The target is the HTH LytTR-type domain of the sensory transduction protein LytT from Oceanobacillus iheyensis. The binding site spans a helical surface, the neighboring strands and a loop.

Target sequence: LVVNLDEKMMVIDPNQIGFAAREGRTVKIHFISNEVIETKMNLKELEEKLSGFPFYRPHRSYLVNMDCIKEITPWFNGAYNLVIKDLAESTIPVSRTAAKGLFDALQG

Starting design, a 67-residue minibinder: MSLIDELEELAEQIKDKENKEDAKFFLSFARNFLNSGKWSDEAKARMRKTLRRYKRQIKRQIKAESQ

The two are predicted to dock like this:
């Protein structure tokens, strides 16, 4: 994966990505090391670039590497939280509408 | 009786239709998770810990619905 960062091209191994999040107006790629980079891509574009790897949209503001999911816990109103296998044990929401697709992908 | 069996019985006591279906949905996933050879013993232990916390949540909901 090649990402444009401050007019530099950066080669990223998708297996090192824990998740990506839209934070305000920017998308930040969070590595399992807790290193963070910004990208000009939105989450849809990033998801498309990561096709072939087990990434999933658990929430409109997140893209998660399913191989990096450590825990899944129920939350309010049919939603869930994911804990990521990174140093910070990052917590990522799963919306009600995204839960079935996530669970189906994890069981397959 | 297993923890997952106990939770499924508790879920049937939930009065709110959506909350009952949400609980049953997660418990079906959790049952498959625990019975799968795909997941490590450590992952299954973490799921059992999650289920024990969930049991307290369901009991609290049932108590709230009885008021």
């Amino acid at each position: 994966l090649v990402v444009n960062l401050d007019e530099k091209m950066m080669v990223i191994d998708p297996n090192q990505i824990g998740f990506a999040a839209r934070e305000g107006r920017t998308v930040k790629i969070h590595f399992i090391s807790n290193e963070v980079i910004e990208t000009k891509m939105n989450l849809k574009e990033l998801e498309e670039k990561l096709s072939g790897f087990p990434f999933y949209r658990p929430h409109r503001s997140y893209l998660v590497n399913m191989d990096c999911i450590k825990e899944i816990t129920p939350w309010f109103n049919g939603a869930y939280n994911l804990v990521i296998k990174d140093l910070a044990e990052s917590t990522i929401p799963v919306s009600r509408t995204a839960a079935k697709g996530l669970f189906d992908a994890l069981q397959g | 009786m297993s923890l997952i069996d106990e939770l499924e019985e508790l879920a049937e006591q939930i009065k709110d239709k959506e909350n009952k279906e949400d609980a049953k949905f997660f418990l079906s996933f959790a049952r498959n998770f625990l019975n799968s050879g795909k997941w490590s013993d450590e992952a299954k232990a973490r799921m059992r810990k999650t289920l024990r916390r969930y049991k307290r949540q369901i009991k609290r909901q049932i108590k709230a619905e009885s008021q």

Every structure here, and every gain, loss or tie in binding, is computed rather than measured.

At the start, the binder's helix 2 lays F25, F26 and F29 around target F103, while its D22 forms a salt bridge with target R96. Binder loop residues K38 and W39 meet target L106, and helix 3 runs along the target strand from K70 to P74.

Carrying R46Y, Q57M and S66A, all in helix 3, the binder is predicted to be severely impaired relative to the starting design. Only R46 had steady contacts, lying against target K70 and E71 and hydrogen bonding to the K70 backbone. The mutant cannot be placed reliably, so the cause is unclear, and it is dropped.

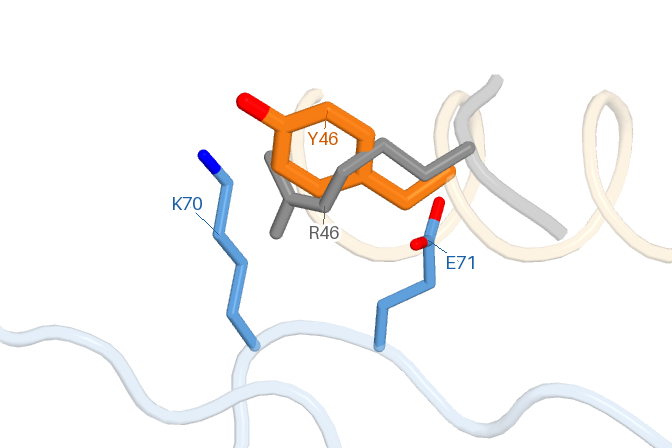
R46Y beside target K70 and E71, with the old side chain gray, the new one orange and target residues blue. Dashes in these pictures mark polar contacts in a single prediction; the discussion ignores those that don't recur across predictions.

Here is the prediction for F25I with T50V: binding is about flat. In helix 2, the smaller isoleucine keeps target F103 but loses A99 and K100, and in helix 3, position 50 shifts from target T73 to E71. A new salt bridge from binder R53 to target E71 may offset contacts lost here and elsewhere. The starting design stays.

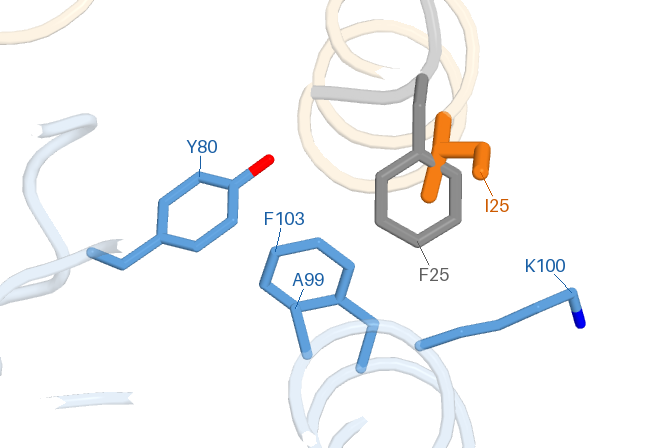
F25I among target Y80, A99, K100 and F103.

Our model estimates that R46Y, T50S and Q57M together diminish binding. Y46 still lies against target K70 and E71, S50 trades contact with target T73 for a hydrogen bond to the I72 backbone, and M57 grazes target P74 and W75. Binder F25 loses target A99, but the contacts offer no clear explanation. The mutant is not kept.

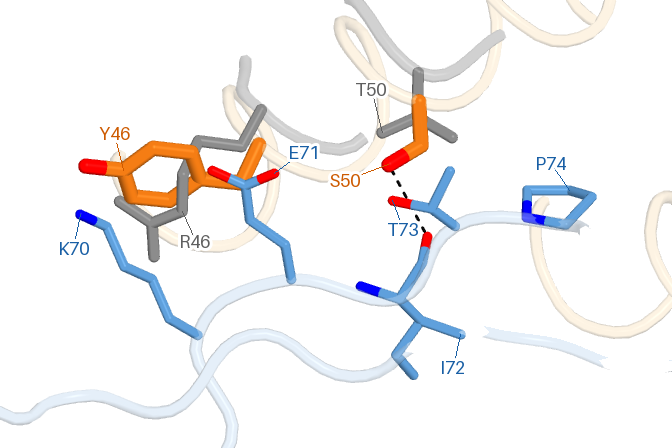
R46Y and T50S along target residues K70 to P74.

Set against the starting design, the E9A, E18Q, F25M mutant is predicted to bind tighter. In helix 2, Q18 settles against target R96, which the glutamate only brushed, and the flexible M25 retains the ring's contacts with target A99, K100 and F103. Position 9, in helix 1, makes no steady contact. The closer fit at R96 may help, though no mutation is tested alone. This becomes the best design so far.

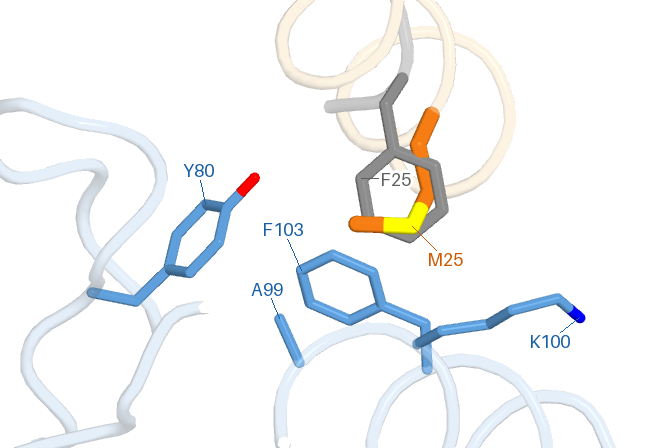
F25M among target Y80, A99, K100 and F103.

With T50S, R56K and Q57M, the binder is impaired in predicted binding relative to the best design so far. S50 again leaves target T73 to bond with the I72 backbone, M57 rests on target P74 and W75, and K56 stays off the interface. These plausible contacts do not account for the decline, and the mutations are set aside.

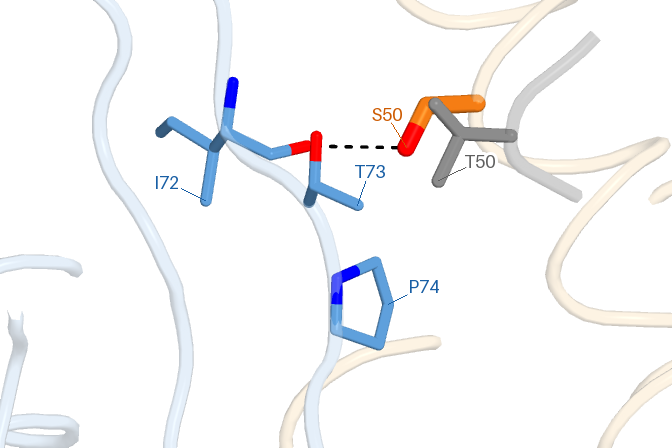
T50S beside target I72, T73 and P74.

For F33Y, R46Y and Q57M, the computed call is that binding is slightly up. Y46 gives up the arginine's hydrogen bond to the target K70 backbone but stays against K70 and E71. Y33 in helix 2 has no steady partner, and M57 only skims target P74. Removing a positive charge beside a lysine could help, but R46Y and Q57M also appeared in weaker mutants, so any benefit seems to depend on context. All three carry forward.

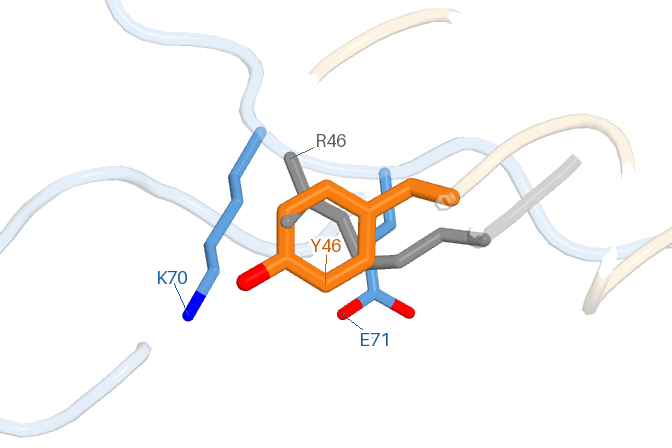
R46Y next to target K70 and E71.

The model estimates that D22Y with Y54I sharply diminishes binding. D22 in helix 2 paired with target R96 and sat against G78, while Y54 in helix 3 covered target P74. No dependable pose emerges. Tyrosine cannot replace the salt bridge and isoleucine offers the proline no aromatic face, so either could be responsible. Both are discarded.

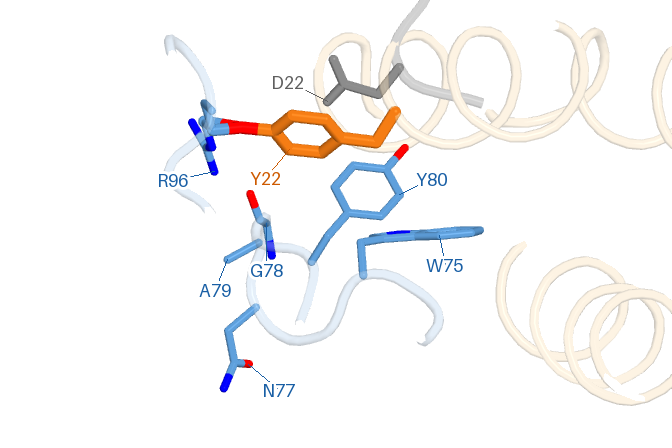
D22Y near target W75, G78, Y80 and R96.

Compared with the best design so far, the T50S, S66A mutant is expected to bind tighter. In this background T50 already hydrogen bonds to the target I72 backbone. Serine keeps that bond while shedding a methyl group and the contact with target P74, and position 66 has no steady contact. Serine may fit the strand more easily here, though it also featured in earlier losses. Both mutations are kept.

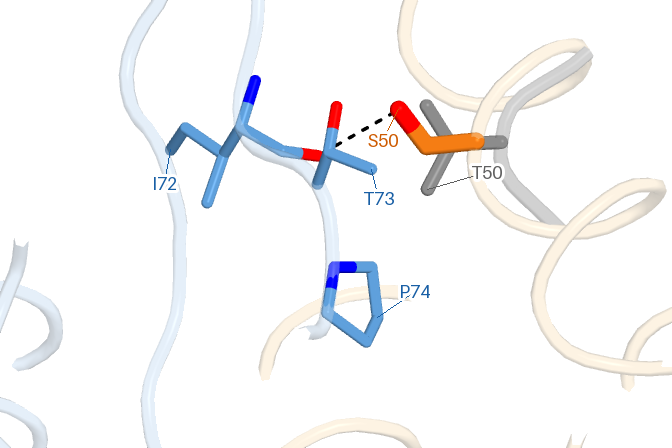
T50S facing target I72, T73 and P74.

Carrying N19D and D41E, the binder is essentially unchanged in modelled binding. D19 in helix 2 gains a salt bridge to target R96, while position 41 in helix 3 remains out of contact. Since binder D22 already pairs with that arginine, another acid may add little. Neither mutation is adopted.

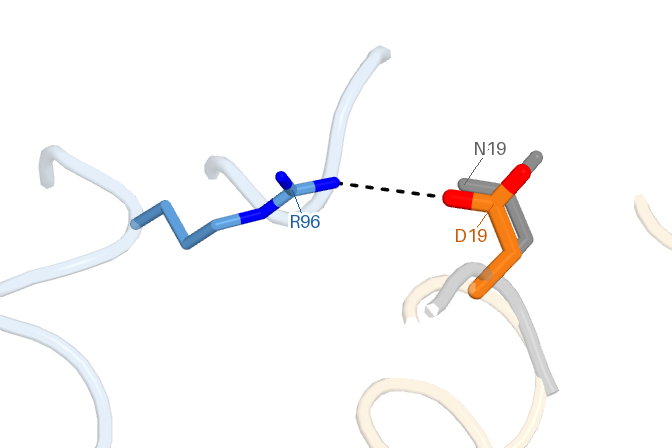
N19D beside target R96.

Here is the call for W39R, Y46F and R53D: predicted binding is roughly flat. In the loop, R39 replaces tryptophan's packing against target L106 with a hydrogen bond to its backbone, and binder S36 and K38 now reach target G108. F46 keeps target K70 and E71, suggesting that the tyrosine hydroxyl is dispensable, and D53 loses only a faint contact with target T73. The best design so far stands.

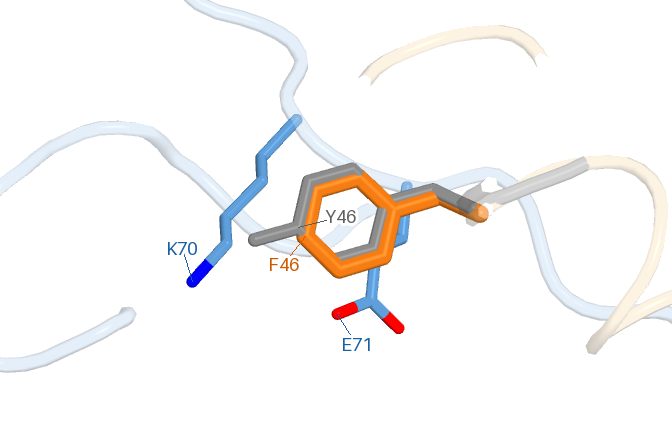
Y46F beside target K70 and E71.

By our model's estimate, F26S with F29W greatly diminishes binding. These helix 2 rings formed the middle of the interface, F26 against target P74, Y80 and F103, and F29 against target I72, F103, L106 and Q107. The mutant has no trustworthy pose and is dropped. Serine probably leaves a hydrophobic gap, and tryptophan may be too large.

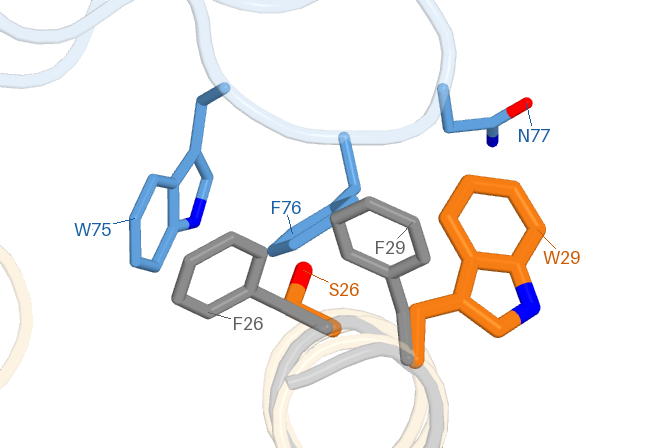
F29W and F26S with target W75, F76 and N77, the old binder overlaid on the new pose.

Against the best design so far, the S50T, Y54F, Q61K mutant is predicted to bind far more weakly. T50 meets target P74 but loses the bond to the I72 backbone, and binder W39 comes off target L106. F54 still covers target P74, and K61 makes no steady contact. The lost bond may matter, though the missing Y54 hydroxyl could too. None is retained.

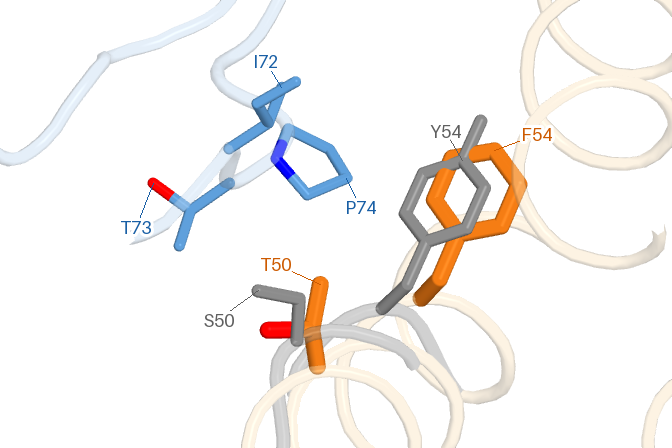
S50T and Y54F along target I72, T73 and P74.

With E21A, R53D and R60A, the binder is about unchanged in computed binding. E21 in helix 2 and R60 in helix 3 had no steady partners, and R53 only grazed target T73. These peripheral charges seem to matter little, and the mutant is not carried forward.

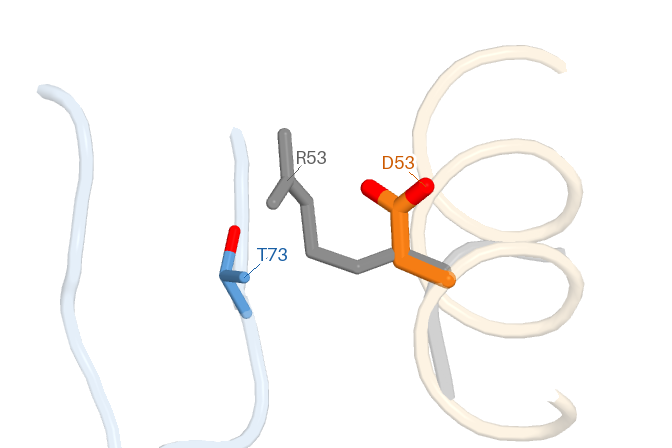
R53D near target T73.

The prediction for D22S, F29W and Y46M is that binding is far down. S22 loses the salt bridge to target R96 and hydrogen bonds to target Y80 instead. W29 keeps target I72 and L106 and reaches E71, but leaves F103 and Q107, while M46 scarcely reaches target E71. The binder's loop also releases target L106. New bonds from binder D16, Q18 and N19 to target R96 apparently cannot compensate, and the mutant is discarded.

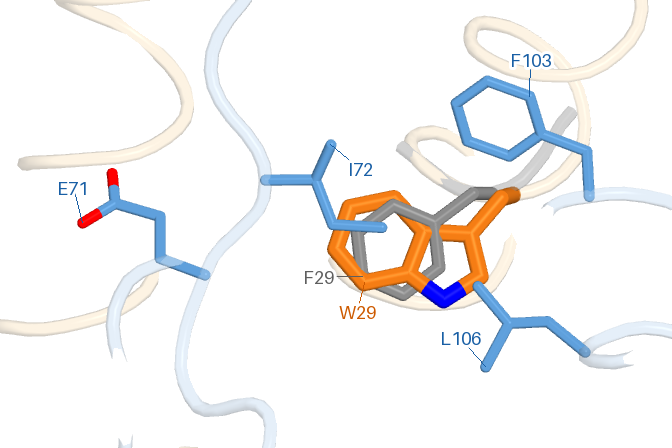
F29W with target E71, I72, F103 and L106, the old binder overlaid on the new pose.

Our model estimates that L7P, Y46D and M57R strongly diminish binding. D46 puts a negative charge close to target E71, and R57 exchanges packing against target P74 and W75 for a bond to the W75 backbone. Binder F26 also loses target F103. P7 is off the interface, but proline may disrupt helix 1, so both repulsion and a disturbed fold are plausible causes. None is kept.

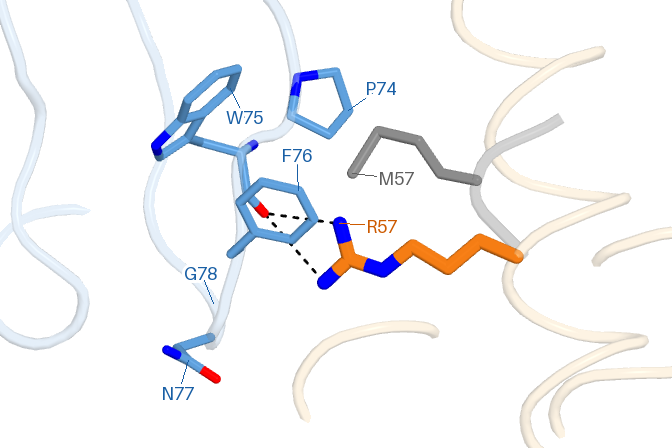
M57R beside target residues P74 to G78.

Next to the best design so far, the S50T, R60A mutant is expected to bind more weakly and is set aside. Threonine again touches target P74 and loses the bond to the I72 backbone. R60A makes no steady contact and was tolerated in an earlier combination, which points to the added methyl group at position 50 as the likely cost in this background.

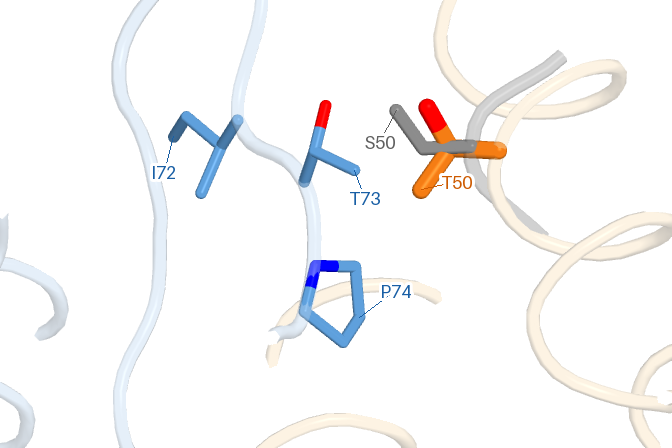
S50T beside target I72, T73 and P74.

Carrying F26V and Y54L, the binder is heavily impaired in predicted binding. Both rings lay against target P74, with F26 also reaching target Y80 and F103. The smaller aliphatic side chains presumably cannot cover that surface, though there is no reliable pose to confirm it. Neither is adopted.

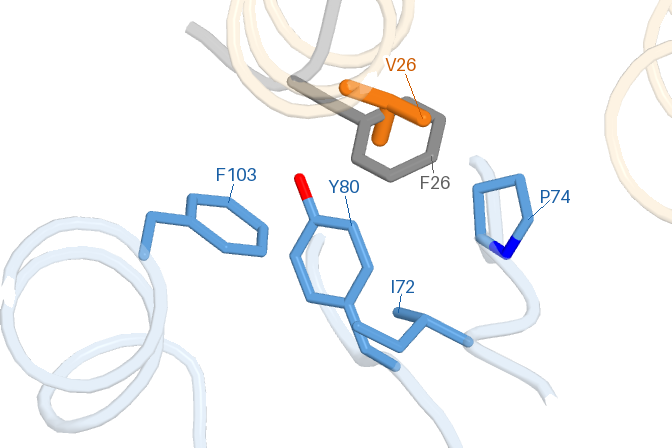
F26V among target I72, P74, Y80 and F103.

Here is the computed call for Q18S with M25W: binding is sharply down. Q18 lay against target R96 and hydrogen bonded to it, and M25 fitted across target A99, K100 and F103. The mutant's placement is uncertain, but serine may be too short for the first role and tryptophan too bulky for the second. Both are dropped.

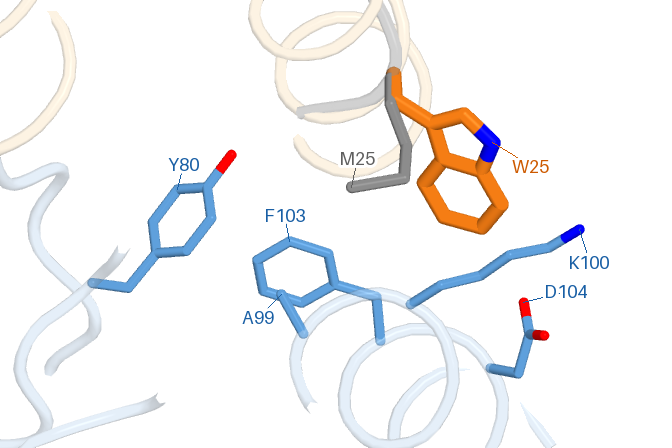
M25W among target Y80, A99, K100, F103 and D104.

The best design overall carries E9A, E18Q, F25M, F33Y, R46Y, T50S, Q57M and S66A, and is predicted to bind far better than the start. It includes all three mutations of the first mutant, showing how much an outcome can depend on the rest of the sequence.

Final design: MSLIDELEALAEQIKDKQNKEDAKMFLSFARNYLNSGKWSDEAKAYMRKSLRRYKRMIKRQIKAEAQ

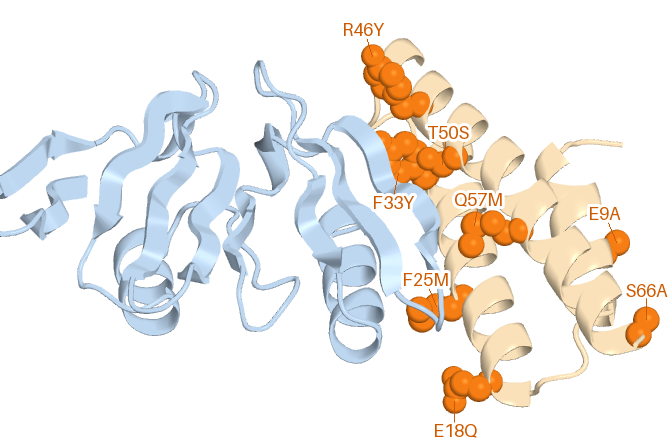
The whole final complex, with the target pale blue, the binder pale orange and side chains that differ from the start as orange spheres.

The predictions favor a binder that covers the hydrophobic surface around target F103 and P74 with phenylalanines at 26 and 29 and a tyrosine at 54. Every mutant that alters one of these fares far worse, though always alongside other changes. Methionine suits binder position 25, where phenylalanine and isoleucine also appear workable. Target R96 is well served by an aspartate at 22 and a glutamine at 18, with no evident gain from a further acid.

Along the target strand, the favored combination is an aromatic ring at binder position 46 against target K70 and E71, a serine at 50 bonded to the target I72 backbone, and a methionine at 57 on target P74 and W75, although this trio does not help the starting design. The predictions argue against shrinking position 26, removing the acid at 22, placing tryptophan at 25 or 29, putting an acid at 46 beside target E71, or introducing proline into helix 1.